The target was a hemerythrin-like domain-containing protein from an unclassified Microbulbifer.

Target sequence: MDQDIKSQLRIIFRKSEEVFGAENSLGTPDLLPFCNSILELYKAASDMHMEFEEAFIEDFDIHKECTWELAQVCMYHLRLPKYKTHLEKRLKEARSAPDWRAIPVIEHILNAYEDPWKDKEMFYDTNS

Starting antibody Fv, with heavy (HC) and light (LC) chains each numbered sequentially: VH: EVQLVESGGGLVQPGGSLRLSCATSGYTLSNSSMHWMRQAPGKGLEWVAGINVDSGITSYADSVKGRFTISVDKSKNTLYLQMNSLRAEDTAVYYCARQRLYVPIRDSSPAFVWGQGTLVTVSS VL: DIQMTQSPSSLSASVGDRVTITCRASQDVLVGLNWYQQKPGKAPKLLIYYLFIRASGVPSRFSGSGSGTDYTLTISSLQPEDFATYYCQQWYGLPWTFGAGTKVEIK

A model of the two together, with the target as the first chain:
Amino acid sequence: MDQDIKSQLRIIFRKSEEVFGAENSLGTPDLLPFCNSILELYKAASDMHMEFEEAFIEDFDIHKECTWELAQVCMYHLRLPKYKTHLEKRLKEARSAPDWRAIPVIEHILNAYEDPWKDKEMFYDTNS
Amino acid sequence: EVQLVESGGGLVQPGGSLRLSCATSGYTLSNSSMHWMRQAPGKGLEWVAGINVDSGITSYADSVKGRFTISVDKSKNTLYLQMNSLRAEDTAVYYCARQRLYVPIRDSSPAFVWGQGTLVTVSS
Amino acid sequence: DIQMTQSPSSLSASVGDRVTITCRASQDVLVGLNWYQQKPGKAPKLLIYYLFIRASGVPSRFSGSGSGTDYTLTISSLQPEDFATYYCQQWYGLPWTFGAGTKVEIK
């Protein structure tokens, strides 16, 4: 049961990366259908929200299939608490290393938990 | 409860016109695309037309372009399909459907909703 | 236009069988794929949307999957009420397009 959710999330992550990385990509608006898919799955699987936490954490640490832009817009809506705590730990580690590439990635995702989310217009406030 | 109810179907001669309505209840039409599909007797499903409710952008299947017009009246929560220059091959059950475009966590409406259909028969 | 090639066009099966229905898209439709069940004289009933997600009230024996441009509906243990025609639909691009249907009949 929990592997079905994690497997489904990984498929969504991979498909989103293929679209977002393509030469003809429209940028962050191209990620909205994938965010919608994840949100619909989350709502449908109300008893499996821990599996979502684990999938995002495992992706950040191991699989690296979810772009940080997709993670960001997903967390604006989902605000997964264990994922947040995990990223705060990883941010502390990245600052100590230092890991200059990881720091802005983690900070952007964590900013989606803030009110207001300063990057919201990159996803939702387009003229398209 | 979100419901879509089609009306306006009936018997019409070739070259005639009909206007289909799709009344929505239990939800406003914002954050939606609205669509018409049809199914000819004994056949599969075919998309006919769509409209993004917020932007007003419309699209049509090639088989109906120039003859059919999709529109929405937000104040009445009603979708329309004006069908002109009807042909025998337009005979079908016509369904309306709503697609929610993006998903706020707090929105409990279904992602996709279909109506029950209304029969249009184009015959001499 | 995105072509949806559905196979098989029909199949015969017994109660309890595992049934697999496939749609092949002429291009990757990403997450924009739904499955419908239709019984004679009835409107199509949404089963699966966004590739994987069961609509409200749909039994867990129904599941959707996708690999490349191949999309699959699986019924893990066929029940008497599952004898119907099944359609895939892509909504990634306009026009929306449907597979030709798979009629599941009692053996």
């Amino acid at each position: 049961m929990d592997q079905d959710i994690k497997s489904q999330l990984r498929i969504i992550f991979r498909k989103s990366e293929e679209v977002f990385g393509a030469e003809n990509s429209l940028g962050t608006p191209d990620l909205l259908p994938f965010c919608n898919s994840i949100l619909e799955l989350y709502k449908a699987a109300s008893d499996m929200h821990m599996e979502f936490e684990e999938a995002f954490i495992e992706d950040f640490d191991i699989h690296k299939e979810c772009t940080w832009e997709l993670a960001q817009v997903c967390m604006y809506h989902l605000r997964l608490p264990k994922y947040k705590t995990h990223l705060e730990k990883r941010l502390k580690e990245a600052r100590s290393a230092p890991d200059w590439r990881a720091i802005p990635v983690i900070e952007h995702i964590l900013n989606a938990y803030e009110d207001p989310w300063k990057d919201k217009e990159m996803f939702y406030d387009t003229n398209s | 409860e979100v419901q879509l109810v089609e009306s306006g179907g009936g018997l019409v001669q070739p070259g005639g016109s009909l206007r289909l309505s799709c009344a929505t209840s239990g939800y406003t039409l914002s954050n939606s695309s609205m669509h018409w599909m049809r199914q000819a007797p004994g056949k599969g499903l075919e998309w006919v037309a769509g409209i993004n409710v917020d932007s007003g952008i419309t699209s049509y299947a090639d088989s109906v372009k120039g003859r059919f017009t999709i529109s929405v009246d937000k104040s009445k929560n009603t979708l329309y399909l004006q069908m002109n220059s009807l042909r025998a091959e337009d005979t079908a059950v016509y369904y309306c459907a709503r697609q929610r475009l993006y998903v706020p966590i707090r929105d409990s409406s279904p992602a996709f909703v279909w109506g029950q259909g209304t029969l249009v028969t184009v015959s001499s | 236009d995105i072509q949806m090639t559905q196979s098989p066009s029909s199949l015969s099966a017994s109660v309890g069988d595992r049934v697999t229905i496939t749609c092949r898209a002429s291009q990757d439709v990403l997450v924009g794929l739904n499955w419908y069940q239709q019984k004679p004289g009835k409107a199509p009933k949404l089963l699966i949307y966004y590739l994987f997600i069961r609509a409200s009230g749909v039994p867990s024996r129904f599941s959707g999957s996708g690999s490349g441009t191949d999309y699959t509906l699986t019924i893990s243990s066929l029940q008497p009420e599952d004898f119907a025609t099944y359609y895939c639909q892509q909504w990634y691009g306009l026009p929306w397009t449907f597979g030709a249907g798979t009629k599941v009949e009692i053996k």

All structures and effects described here were computed, not measured.

## Variant 1: LC V31→Y

The LC V31→Y variant was predicted to bind far less tightly than the starting design. In CDR-L1, valine had rested against target F34 and S37. With tyrosine, the complex could not be placed reliably, so there were no new contacts to inspect. The ring was probably too large for the space, and the change was dropped.

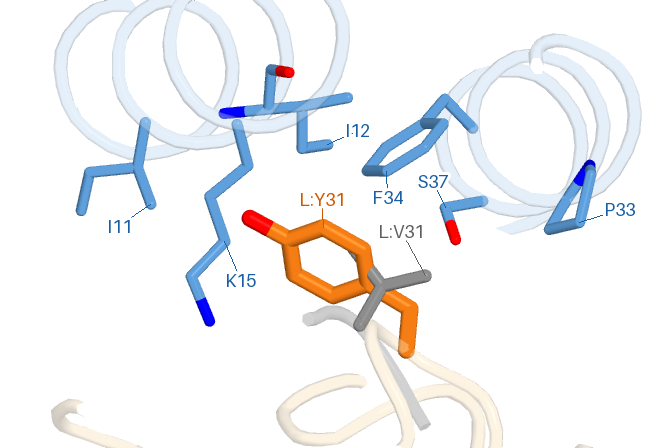
LC V31→Y near target P33, F34 and S37, with the old side chain gray, the new one orange and target residues blue. Only one of the repeated predictions is pictured each time, with dashes for its possible hydrogen bonds; some don't hold up in repeat predictions, and the text doesn't count them.

## Variant 2: LC L30→Y

Predicted affinity for LC L30→Y was essentially unaltered. Leucine had lain against target V19 and F34; tyrosine kept both and also reached K15, while HC I105 picked up target Y42. This position apparently had room for a ring, but the added contacts brought no clear gain, and the starting sequence remained the working design.

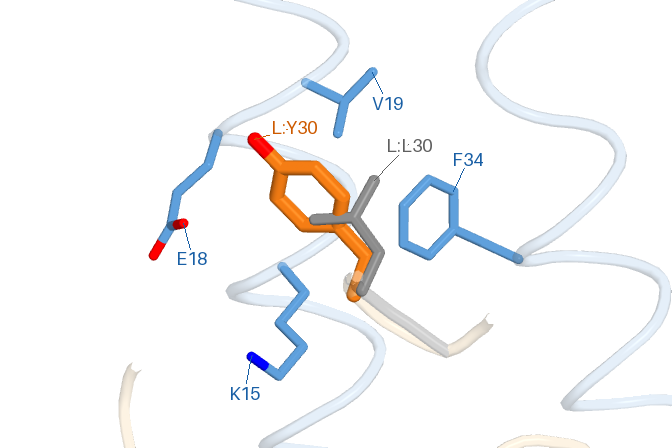
LC L30→Y with target K15, E18, V19 and F34.

## Variant 3: HC R100→K, LC L30→Y

The modelled effect of HC R100→K with LC L30→Y was favorable. In CDR-H3, lysine lost arginine's salt bridge to target E40 and stayed near the like-charged K43. LC Y30 again reached target K15, and new hydrogen bonds appeared: a backbone bond from HC P104 to target K43, and one from LC Y50 to target N36.

Since the tyrosine alone had been neutral, the gain pointed to the lysine, at least in this pairing. Perhaps its slimmer tip let the neighboring loops settle. Both changes entered the working design.

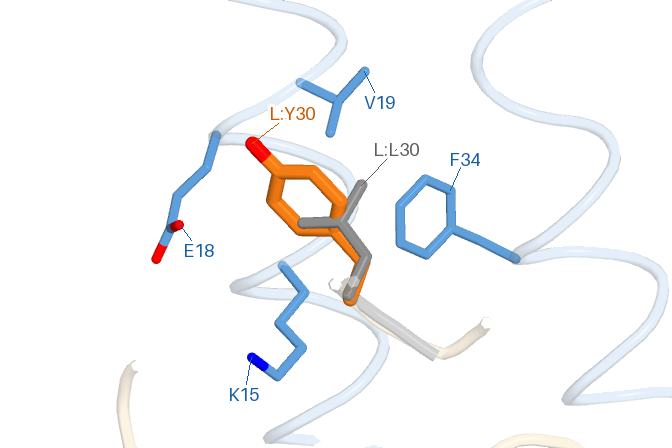
LC L30→Y beside target K15, E18, V19 and F34.

## Variant 4: HC D107→H, LC Y30→P, LC R54→V

In the predictions, the variant with HC D107→H, LC Y30→P and LC R54→V performed far worse than the working design. HC D107 had made a backbone hydrogen bond to target K43, which histidine only grazed. LC P30 kept target K15 and F34 but lost V19, and HC I105 left target L39. LC position 54 made no lasting contact either way.

Removing an acid near a lysine could have hurt, as could forcing proline into CDR-L1, but the effects could not be separated. None was kept.

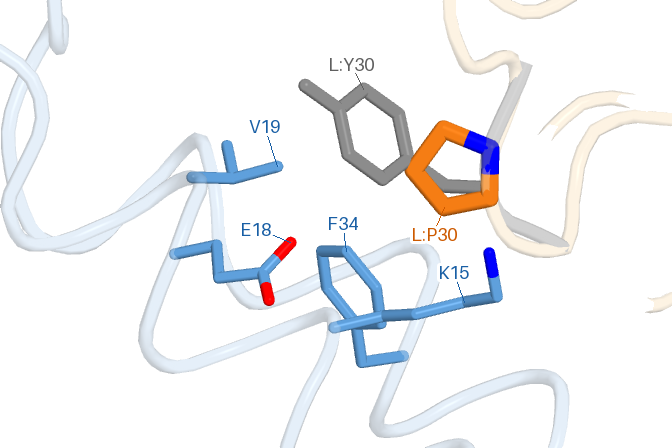
LC Y30→P with target K15, E18, V19 and F34.

## Variant 5: LC G32→Q

With LC G32→Q, engagement of the target was expected to be enhanced. Glycine had offered no stable contact, whereas glutamine lay against target P33. The side chain probably filled vacant space beside the proline ring, and replacing glycine may also have steadied CDR-L1. The change was carried forward.

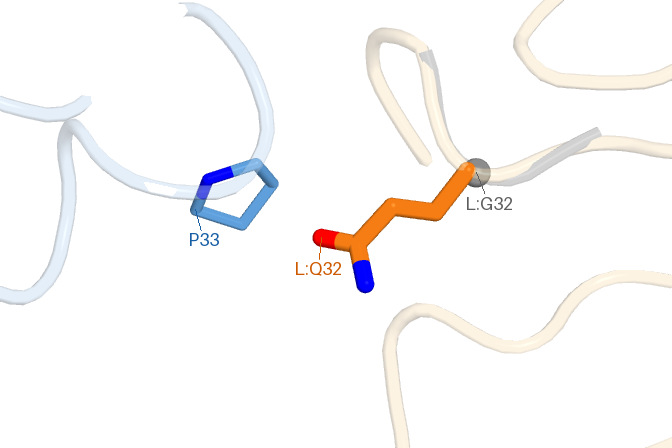
LC G32→Q next to target P33.

## Variant 6: LC V31→I, LC G93→S

The variant combining LC V31→I and LC G93→S was predicted to bind less tightly than the working design. Valine had touched target P33, F34 and S37; isoleucine held only F34. Position 93, in CDR-L3, had no steady contact before or after.

HC K100 gained a salt bridge to target E40 and LC I53 reached target S37. However, the LC D28 salt bridge to target K15 disappeared, as did the HC P104 bond to target K43 and the HC I105 contact with target L39. Both changes were set aside.

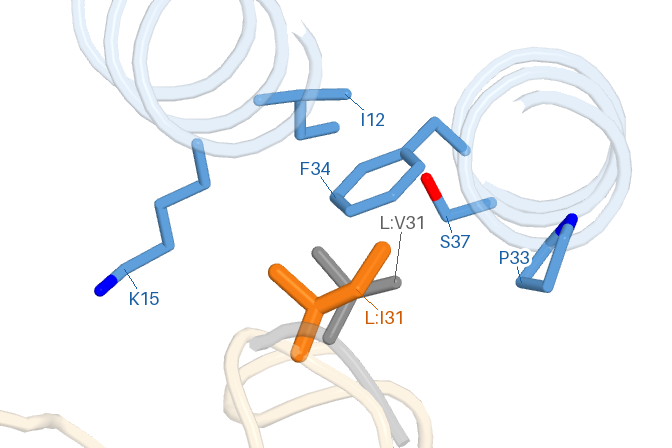
LC V31→I with target I12, K15, P33, F34 and S37.

## Variant 7: LC V31→I

Computed affinity for LC V31→I alone was compromised, so the isoleucine did not need the serine to do harm. It again kept only target F34. The HC K100 salt bridge formed, but HC I105 lost target L39 and LC Y50 lost its hydrogen bond to target N36. Together with the tyrosine result, this suggested a snug site with little room beyond valine, which stayed.

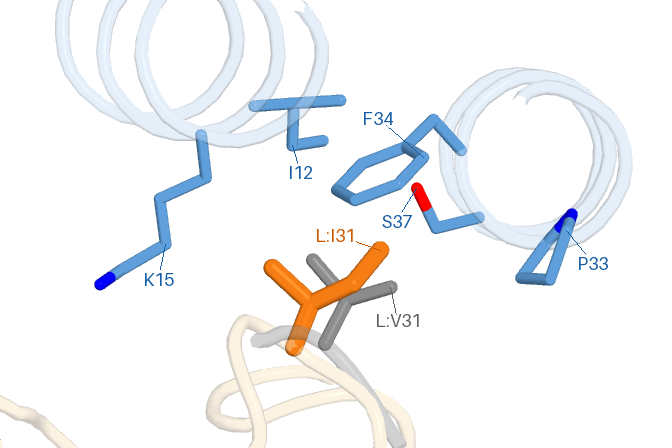
LC V31→I beside target P33, F34 and S37.

## Variant 8: HC Y102→F

The predicted effect of HC Y102→F was detrimental. This CDR-H3 tyrosine had nestled against target H77 and Y124, while phenylalanine merely brushed N36 and Y124. LC Y50 also lost target P33 and its bond to N36, although HC K100 paired with target E40. Without its hydroxyl, the ring seemed to seat poorly in this version of the loop. The working design stood.

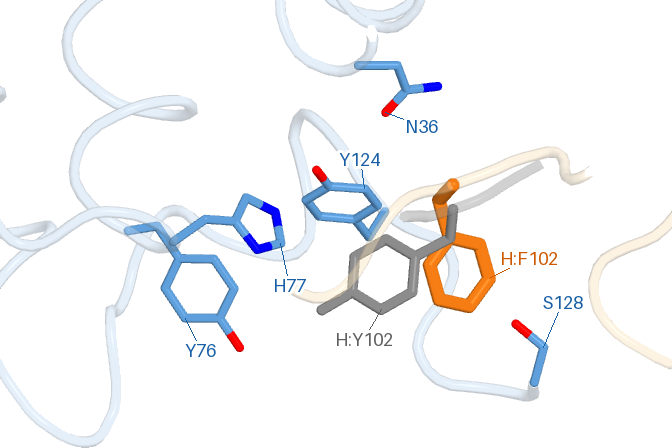
HC Y102→F with target N36, Y76, H77, Y124 and S128.

## Variant 9: HC Y102→F, HC P104→Y, LC V31→I

The variant carrying HC Y102→F, HC P104→Y and LC V31→I was modelled to perform on par with the working design. HC F102 now sat against target L32 and Y124. HC Y104 preserved the backbone bond to target K43 and covered H77, which position 102 had vacated. HC V103 added a backbone bond to target N36, and the HC K100 salt bridge appeared. LC I31 still held only target F34, and LC Y50 lost its hydrogen bond.

Two of these changes had each been unfavorable alone, so HC Y104 plausibly compensated. With no net gain, the set was not adopted.

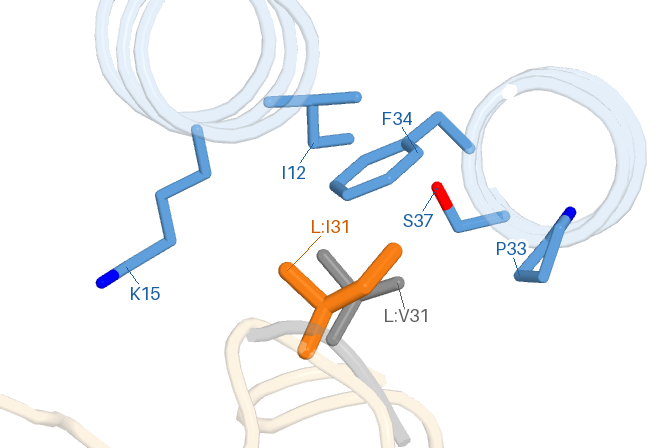
LC V31→I among target I12, K15, P33, F34 and S37.

## Variant 10: HC D54→E, HC Y102→I, LC Y50→P

With HC D54→E, HC Y102→I and LC Y50→P, predicted engagement was severely impaired, and no dependable binding arrangement emerged. HC D54, in CDR-H2, had only skimmed target S128. The tyrosines had done more: HC Y102 met target H77 and Y124, and LC Y50, in CDR-L2, spanned target P33, N36, S37 and E40. Losing both rings was a likely cause, though no single change could be blamed. All three were discarded.

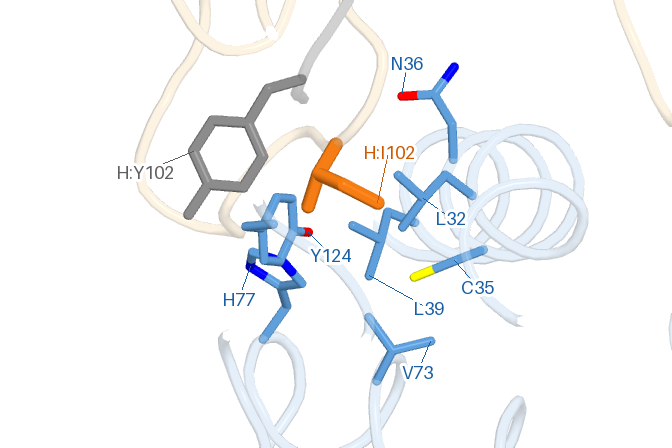
HC Y102→I near target L32, N36, L39, H77 and Y124.

## Variant 11: HC S55→Y, HC I105→Q, LC Y30→W

The variant with HC S55→Y, HC I105→Q and LC Y30→W was predicted to bind much less tightly than the working design. HC I105 had packed among target L39, K43, H77 and L78. Glutamine kept only H77 of these, adding hydrogen bonds to the backbone of target Y76 and H77. LC W30 added target E18 to the tyrosine's contacts, and HC Y55, where serine had made no steady contact, just reached target D125 and T126.

The HC P104 and LC Y50 hydrogen bonds were lost, while the HC K100 salt bridge formed. A polar amide in a leucine-lined site was a plausible, unproven culprit. Nothing was retained.

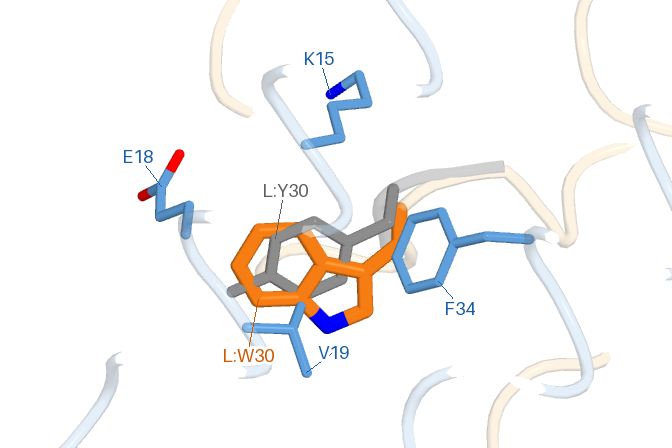
LC Y30→W with target K15, E18, V19 and F34.

## Variant 12: HC Y102→F, LC G93→S

Modelled affinity for HC Y102→F with LC G93→S was compromised. Phenylalanine gave up target H77 and Y124 and only glanced off N36, while serine stayed clear of the target. HC K100 and V103 gained target E40 and K43, respectively, but HC I105 lost target L39 and LC Y50 lost target P33 and its hydrogen bond. The result resembled phenylalanine alone, with no evident rescue by serine, and neither was kept.

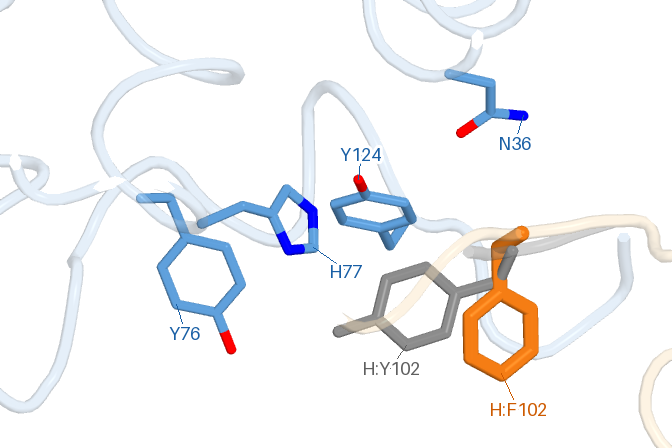
HC Y102→F beside target N36, Y76, H77 and Y124.

## Variant 13: LC Y30→T, LC Y49→R, LC Y50→F

The computed effect of LC Y30→T, LC Y49→R and LC Y50→F was strongly detrimental. Threonine held target F34 but no longer reached K15 or V19. At framework position 49, arginine replaced a hydrogen bond to target E40 with a salt bridge. Phenylalanine, lacking a hydroxyl, lost the bond to target N36 and also left P33. Target S37 lost LC V31 and gained LC I53. The new charge pair apparently could not offset the combined losses, and the working design was unchanged.

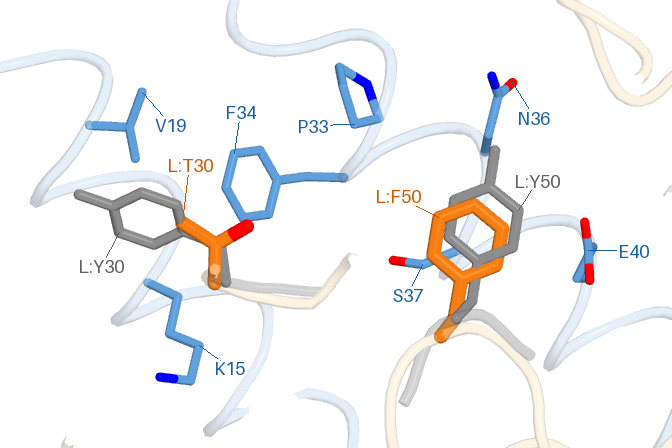
LC Y50→F and LC Y30→T with target K15, V19, P33, F34, N36, S37 and E40.

## Variant 14: HC Y102→F, HC P104→Y, HC R106→N

The variant with HC Y102→F, HC P104→Y and HC R106→N was predicted to outperform the working design. As in variant 9, HC F102 moved from target H77 to L32 while keeping Y124, and HC Y104 covered H77 and retained the backbone bond to K43. HC V103 bonded to target N36, and HC K100 paired with target E40. This time LC V31 was present and the LC Y50 hydrogen bond survived.

Position 106 had no steady contact as either residue, so contacts did not explain any part it played. The two rings appeared complementary, but the credit belonged to the set, and all three changes were kept.

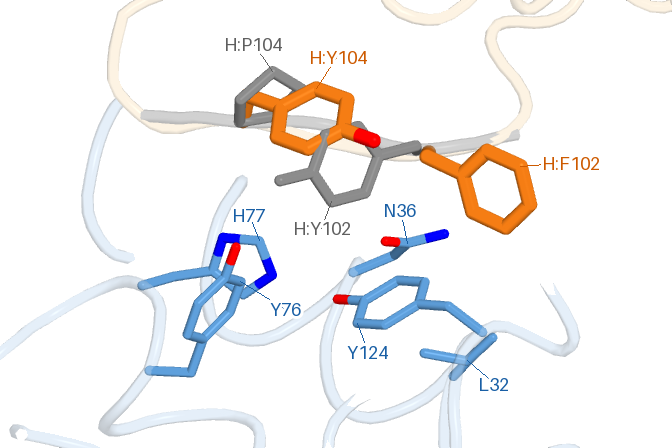
HC Y102→F and HC P104→Y with target L32, N36, Y76, H77 and Y124.

## The resulting design

Variant 14 was the best overall, with a confidently modelled interface and predicted binding far better than at the start. It carried HC R100→K, Y102→F, P104→Y and R106→N, plus LC L30→Y and G32→Q.

Final sequence: VH: EVQLVESGGGLVQPGGSLRLSCATSGYTLSNSSMHWMRQAPGKGLEWVAGINVDSGITSYADSVKGRFTISVDKSKNTLYLQMNSLRAEDTAVYYCARQKLFVYINDSSPAFVWGQGTLVTVSS VL: DIQMTQSPSSLSASVGDRVTITCRASQDVYVQLNWYQQKPGKAPKLLIYYLFIRASGVPSRFSGSGSGTDYTLTISSLQPEDFATYYCQQWYGLPWTFGAGTKVEIK

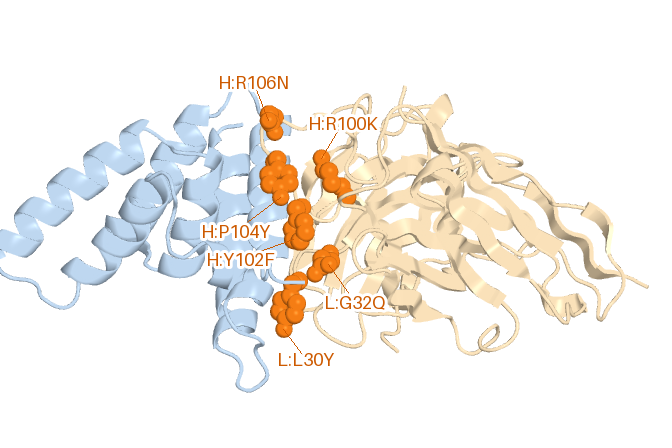
The final complex, with the target pale blue, the binder pale orange and side chains that differ from the start as orange spheres.

## What the target wanted

The predictions favored a binder centered on the target's helical stretch from L32 to K43. In CDR-H3, that meant lysine at HC 100 near target E40, backbone hydrogen bonds from HC 101 and 103 to target N36 and from HC 104 and 107 to target K43, and a hydrophobic HC 105 near target L78. Phenylalanine at HC 102 was tolerated only alongside tyrosine at HC 104, which took over target H77.

On the light chain, they favored a small valine at LC 31, glutamine at LC 32 against target P33, and leucine or tyrosine at LC 30 over target V19 and F34. LC Y49 and Y50 supplied hydroxyls for target E40 and N36. Untested positions completed the interface: LC D28 paired with target K15, and hydrophobic LC F52 and I53 covered target I12 and L41, respectively.

The clearest thing to avoid was extra bulk at LC 31. Variants that put proline in the light-chain contact loops, made HC 105 polar or stripped several tyrosines also fared badly, though always with multiple changes. An added salt bridge was no guarantee of better predicted binding, since the one from HC K100 to target E40 appeared in winning and losing variants alike.